# A nanobody against an ASCH domain, mutation by mutation

Our target is an ASCH domain-containing protein from Bacillales.

Target sequence: MEHSMGLYEAPFNSMKARHKTVEVRLNDPKRRKIDIGDTIRFTKLPEDGETLTVEVTALRTYPTFKDMYRDIPAKDMDADNRTIEAMVESTYEIYTQQQEIEWGTLAIEIRLLK

Starting nanobody, numbered sequentially along the chain: QVQLVESGGGLVQAGGSLRLSCAASGSVDRLLQIGWYRQAPGKERELVAAILLDLGSTYYADSVKGRFTISRDNAKNTVYLQMNSLKPEDTAVYYCAAADEKTSLYYWGQGTQVTVSS

A model of the two together, with the target as the first chain:
Amino acid sequence: MEHSMGLYEAPFNSMKARHKTVEVRLNDPKRRKIDIGDTIRFTKLPEDGETLTVEVTALRTYPTFKDMYRDIPAKDMDADNRTIEAMVESTYEIYTQQQEIEWGTLAIEIRLLK
Amino acid sequence: QVQLVESGGGLVQAGGSLRLSCAASGSVDRLLQIGWYRQAPGKERELVAAILLDLGSTYYADSVKGRFTISRDNAKNTVYLQMNSLKPEDTAVYYCAAADEKTSLYYWGQGTQVTVSS
């Protein structure tokens, strides 16, 4: 099954360069439809429209982003220069802690396809 | 099909505030992003702010950073643009636009006039 998601330029380019191999999301109902072996088409936004396609190689769930960042190497998220605390603070600029409690978190390991 | 309906435009004095709303209906599950564009007379349409619907990540043009805030009500499929500290240069028709997961398809609203007087 193929899924569609959007990314802004920095994370998109990092994934295209094969630096970012883990995508981080809430484990919301839409993400819970993803299975290992599925593909994800990422669209570069807000305006570019360039796409890349990845294969899902692993799925890992965590109660919190802090738990995830303690387990997954920061380099795989292209965050090697950042502390866990800085990563968590940046993540809460995007997601609320209430959303984290409601849904939990999902790490999607991916491999870039041609 | 997706329909986008803007509201909240109007006339305001410099330094004032307006809140624009964009209500999305139809096949909204396939949308990746909702954004706000503006076009002043004689100028090209420019992207002002956008929000990724799944992530909530935001984008702002440099000319509006710190003054405008884009947000979303997930329950209502509605995106808001809070415009503070308005300047005469912000005068334009503001359009809501949505990017479909098929990248060649963008949906546009009819536009709402924002006029900022000195």

Every structure and outcome we discuss is a computed prediction, with no experiment to confirm it.

## Gln33 to Gly

We begin in the binder's CDR1, where Gln33 hydrogen-bonds to the target's Tyr8 and Pro46 backbone and rests against Leu45 and Pro46. Applied to this binder, Gln33 to Gly is predicted to be severely detrimental to binding. No reliable pose emerges, probably because glycine leaves no side chain for bonding or packing. We keep glutamine.

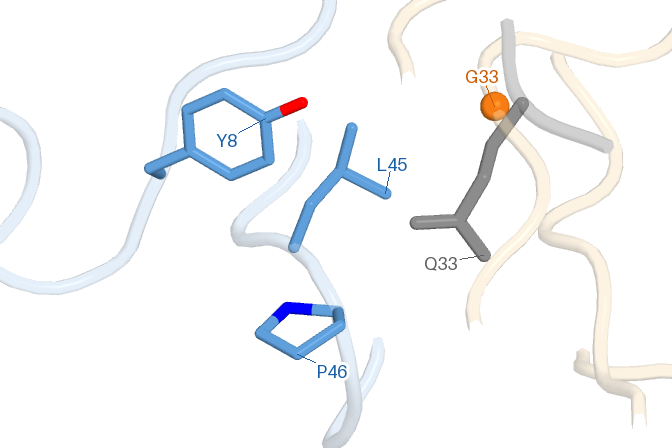
Gln33 to Gly, with the old side chain gray, the new residue orange, and target Tyr8, Leu45 and Pro46 blue. Dashes in these pictures mark polar contacts in a single prediction; the text follows the consensus of the predictions, so the two can differ.

## Ser57 to Val and Tyr59 to Ile

In CDR2, both old residues touch the target's Tyr8, and Tyr59 also meets Pro46. This variant is predicted to engage the target about as strongly as the starting design. Ile59 preserves the tyrosine's contacts, while Val57 meets target Ile94 instead. Gains and losses elsewhere may balance, and neither mutation is kept.

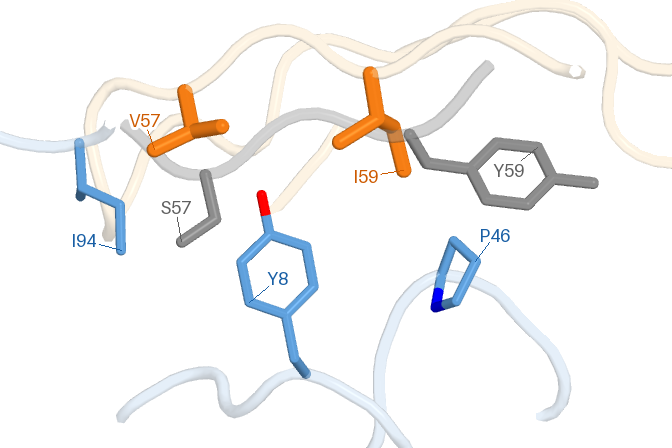
Ser57 to Val and Tyr59 to Ile, with target Tyr8, Pro46 and Ile94.

## Gly56 to Asn

Gly56, also in CDR2, only grazes the target's Ile94. Once it becomes asparagine, the binder is expected to grip more tightly. Asn56 hydrogen-bonds to the target's Ile94 backbone and Gln99, and lies against Tyr95. Its amide seems to reach partners that glycine cannot, though contacts elsewhere rearrange too. We carry this forward as the best design so far.

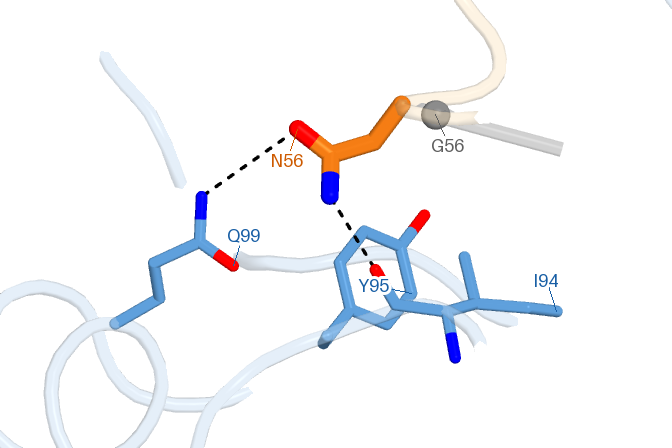
Gly56 to Asn, with target Ile94, Tyr95 and Gln99.

## Leu32 to Tyr and Leu55 to Trp

In our current design, CDR1's Leu32 touches target Met5, while CDR2's Leu55 nestles against target Gly6, Leu7, Tyr8 and Leu45. Together, these mutations are predicted to harm binding badly. There is no dependable pose. The rings may be too bulky, but we cannot apportion blame, and both leucines stay.

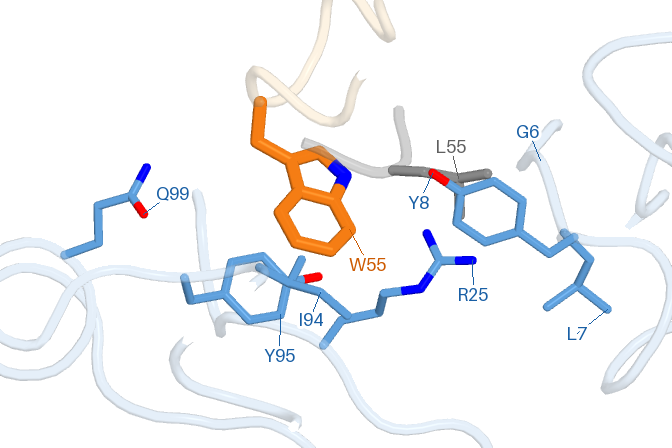
Leu55 to Trp, overlaid on the earlier pose, with target residues including Gly6, Leu7 and Tyr8.

## Leu32 to Glu

Now we change only Leu32, the binder's contact with target Met5. The glutamate variant is predicted to engage far less strongly than the best design so far. Its placement is uncertain; a charge plausibly suits this nonpolar contact poorly. We discard it.

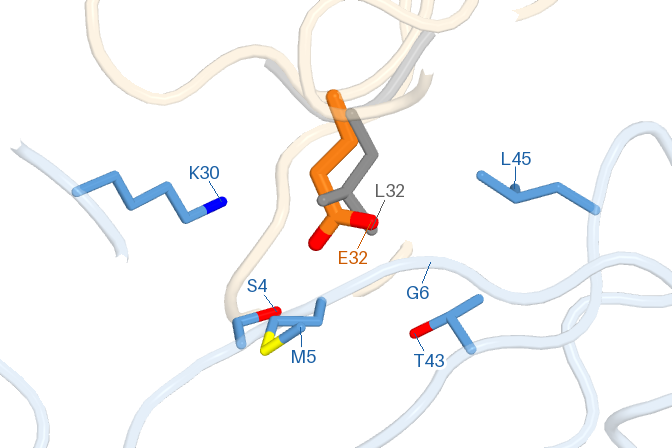
Leu32 to Glu, overlaid on the earlier pose, with target Met5 and its surroundings.

## Lys102 to Thr

Over in CDR3, Lys102 just brushes the target's Arg41. With threonine there, the modelled grip is about as tight as before. Threonine also just brushes Arg41, suggesting that neither side chain contributes much. Lysine stays.

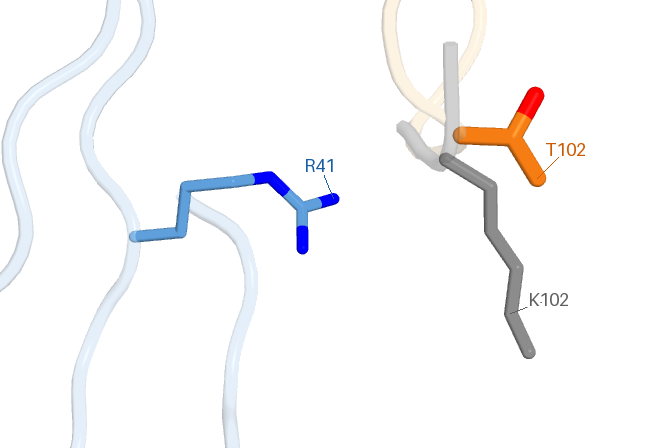
Lys102 to Thr, with target Arg41.

## Leu32 to Ile

Back at the contact with target Met5, we swap the binder's Leu32 for its isomer. This mutation is predicted to be highly detrimental to binding, and it yields no trustworthy pose. Isoleucine is similarly hydrophobic but branches nearer the backbone, so shape apparently matters here. We retain leucine.

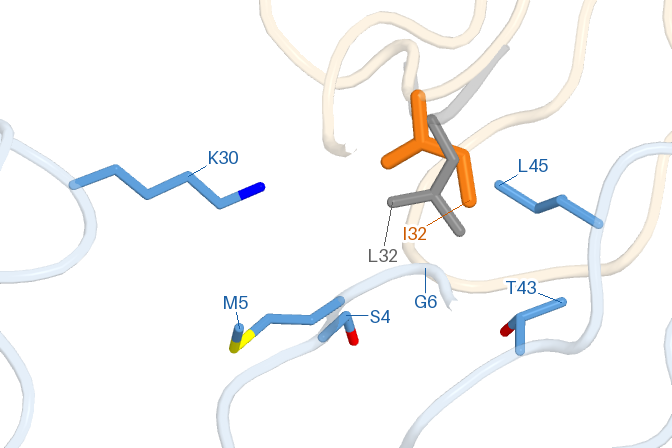
Leu32 to Ile, with target residues including Met5 and Leu45.

## Glu101 to Val

CDR3's Glu101 forms a salt bridge with target Lys30 and touches Ser4, while its backbone hydrogen-bonds to target Ser4 and Arg41. The valine variant is computed to engage less strongly. It still touches Ser4 and bonds to Arg41, but the salt bridge and the Ser4 hydrogen bond disappear, which likely explains the decline. Glutamate stays.

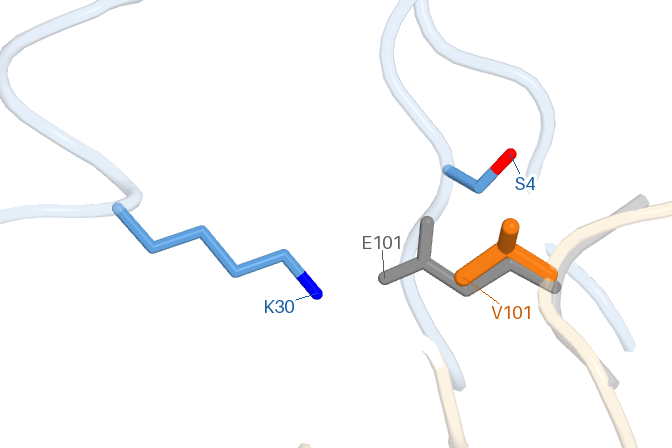
Glu101 to Val, with target Ser4 and Lys30.

## Leu32 to Phe and Leu55 to Glu

This trial replaces the binder's Leu32, beside target Met5, and Leu55, against target Gly6, Leu7, Tyr8 and Leu45. Once both are changed, the binder is expected to grip far more loosely.

The pose shifts. Phe32 hardly reaches target Leu45, while Glu55 touches Met5, bonds to the Gly6 backbone and forms salt bridges with Arg25, Lys30 and Arg31. Meanwhile, the binder's Gln33 loses its hold on target Pro46. The new salt bridges apparently cannot repay the lost packing, and we drop the pair.

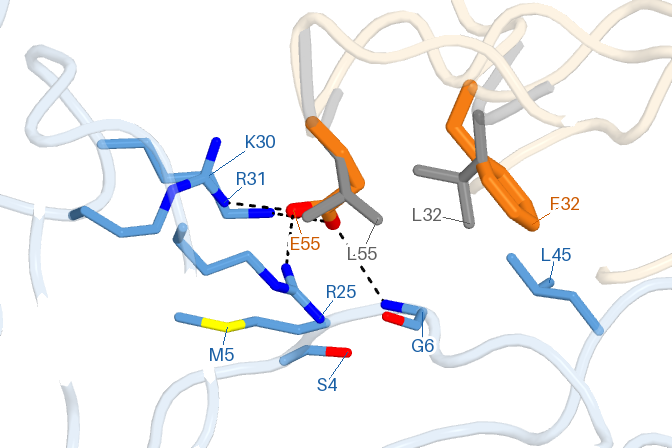
Leu32 to Phe and Leu55 to Glu, with the old binder overlaid on the new pose and target residues including Met5, Arg25, Lys30 and Arg31.

## Leu32 to His

Next, histidine replaces the binder's Leu32 beside target Met5. We get a prediction of greatly impaired binding, without a convincing pose. A flat, polar ring presumably cannot reproduce leucine's fit, so we leave it behind.

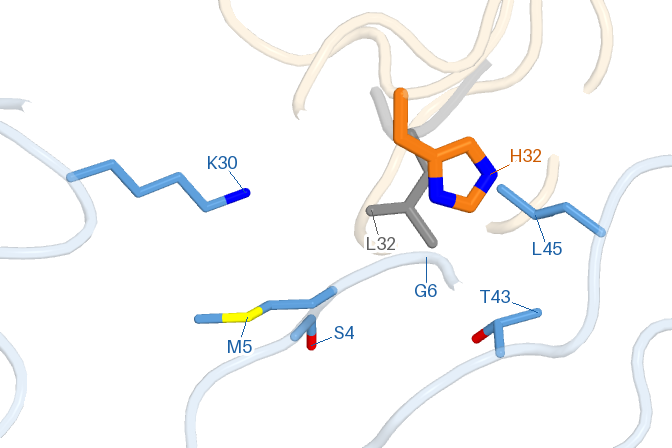
Leu32 to His, with target residues including Met5 and Leu45.

## Asp54 to Arg and Ser57 to Phe

CDR2's Asp54 forms salt bridges with target Arg25, Lys30 and Arg31, touches Met5 and bonds to the Gly6 backbone; its own backbone bonds to Arg25. The binder's Ser57 touches and hydrogen-bonds to target Tyr8.

This variant is predicted to engage much less strongly, and no reliable pose appears. Arginine would bring positive charge into a positive cluster, although phenylalanine's bulk could also be responsible. Neither is kept.

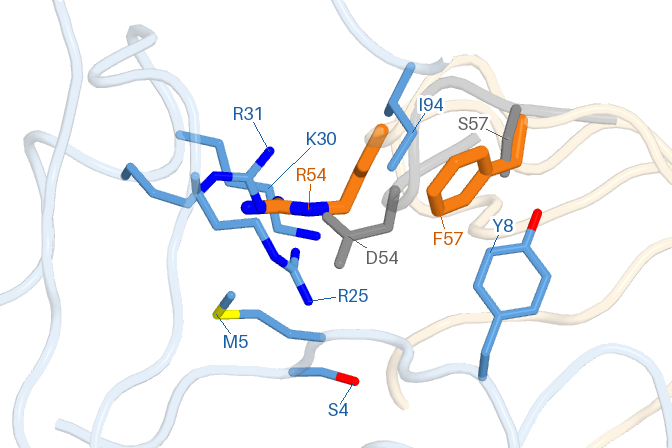
Asp54 to Arg and Ser57 to Phe, overlaid on the earlier pose, with target residues including Tyr8, Arg25, Lys30 and Arg31.

## Leu55 to Ile

Here we change only the binder's Leu55, which lies against target Gly6, Leu7, Tyr8 and Leu45. With isoleucine in place, the expected grip is far looser. Ile55 keeps Tyr8 and meets Arg25 but loses the others, and the binder's Asp54 loses its backbone bond to Arg25. Branching near the backbone probably spoils the fit. Leucine stays.

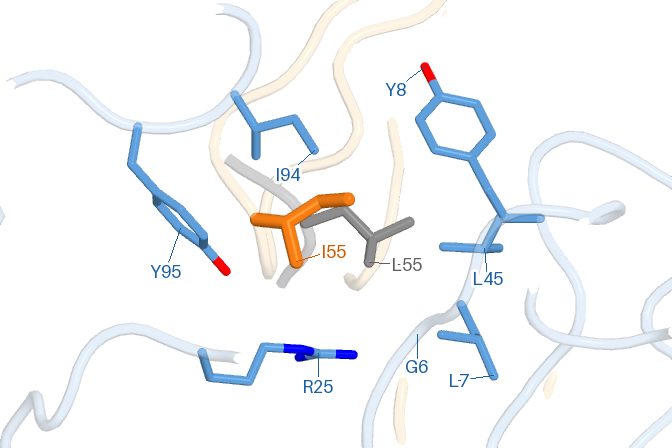
Leu55 to Ile, with target residues including Gly6, Leu7, Tyr8, Arg25 and Leu45.

## Leu55 to Val

At that same patch, target Gly6 through Tyr8 plus Leu45, we try valine for the binder's Leu55. This is predicted to be very damaging to binding, and the pose is unresolved. Valine branches like isoleucine and is shorter, so it likely fills the space poorly. We discard it.

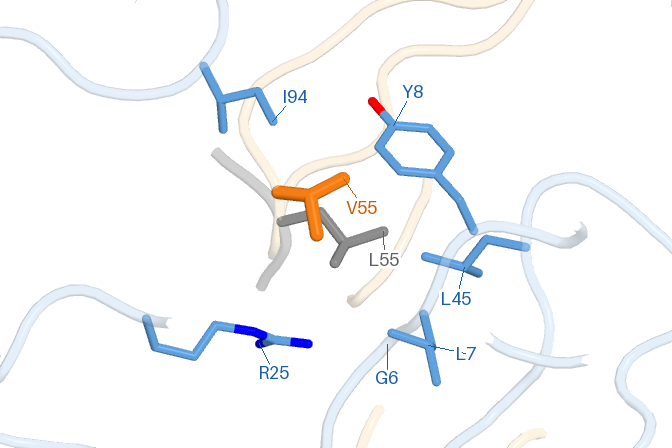
Leu55 to Val, with target residues including Gly6, Leu7, Tyr8 and Leu45.

## Asp54 to Leu and Tyr59 to Val

Recall that the binder's Asp54 pairs with target Arg25, Lys30 and Arg31; its Tyr59 rests on target Pro46. This variant is computed to engage far less strongly than the best design so far, with no credible pose. Lost salt bridges are a likely cause, but the smaller Val59 may contribute. We keep neither.

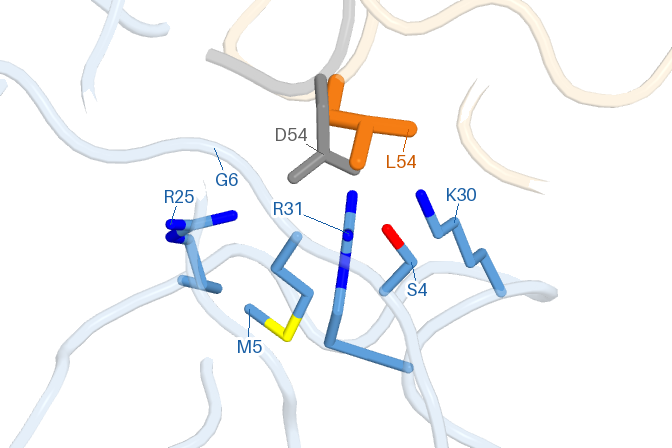
Asp54 to Leu, overlaid on the earlier pose, with target residues including Arg25, Lys30 and Arg31.

## Ala99 to Leu and Leu105 to Arg

Neither of these CDR3 residues touches the target consistently. Once both are replaced, the binder is expected to grip more tightly. Leu99 grazes target Thr43 and Leu45, Arg105 makes no lasting contact, and the binder's Ser104 gains a hydrogen bond to target Arg41. The loop may settle differently, but these sparse contacts cannot tell us which mutation helps. We carry both forward.

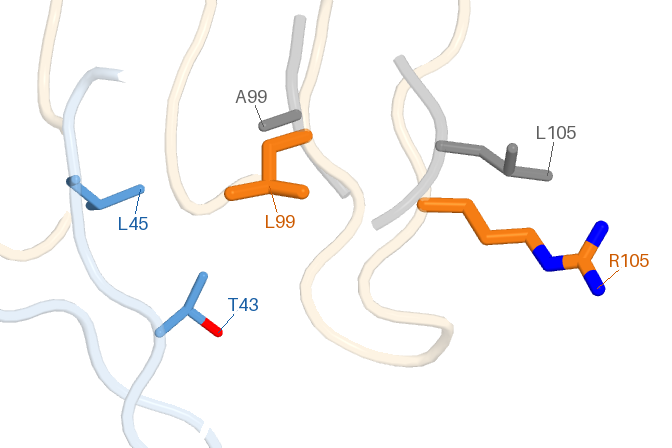
Ala99 to Leu and Leu105 to Arg, with target Thr43 and Leu45.

## Ser104 to Leu

CDR3's Ser104 now has that hydrogen bond to target Arg41. Applied to this binder, Ser104 to Leu is predicted to benefit binding. Leu104 lies against the target's Arg41 and Thr43, and covering this strand surface seems worth more than serine's bond. We keep it.

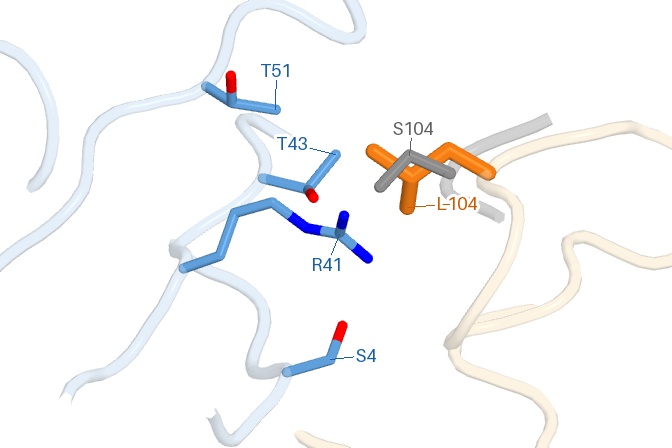
Ser104 to Leu, with target Ser4, Arg41, Thr43 and Thr51.

## What this target wants

Our best design overall combines Gly56 to Asn, Ala99 to Leu, Ser104 to Leu and Leu105 to Arg. It has a confidently modelled interface and is predicted to bind far better than the start.

Final sequence: QVQLVESGGGLVQAGGSLRLSCAASGSVDRLLQIGWYRQAPGKERELVAAILLDLNSTYYADSVKGRFTISRDNAKNTVYLQMNSLKPEDTAVYYCAALDEKTLRYYWGQGTQVTVSS

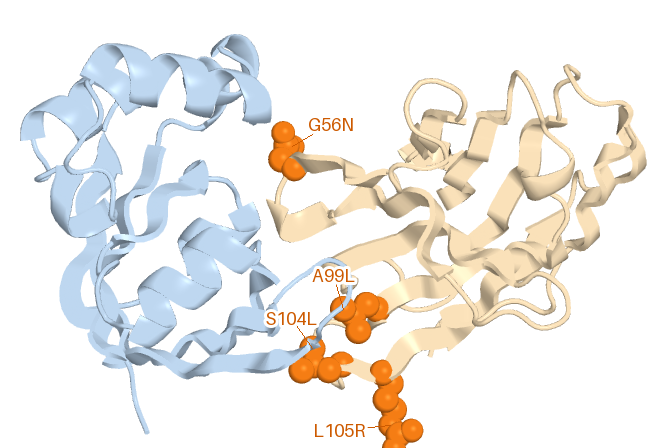
The final complex, with the target pale blue, the binder pale orange and side chains that differ from the start as orange spheres.

The predictions favor leucine specifically at binder positions 32 and 55, facing the target's Met5-to-Tyr8 stretch, and Gln33 against target Pro46. They favor acidic side chains facing the target's basic cluster: Glu101 near Lys30 and probably Asp54, which is never changed alone. Around this core, they favor an amide at binder position 56, reaching target Ile94 and Gln99, and a hydrophobic side chain at 104, covering target Arg41 and Thr43. Leu99 and Arg105 are supported only as a pair.

Binder positions 57, 59 and 102 appear to tolerate some change. What the predictions discourage is stripping away the side chain at 33, removing those negative charges, or replacing Leu32 or Leu55, even with something as similar as isoleucine.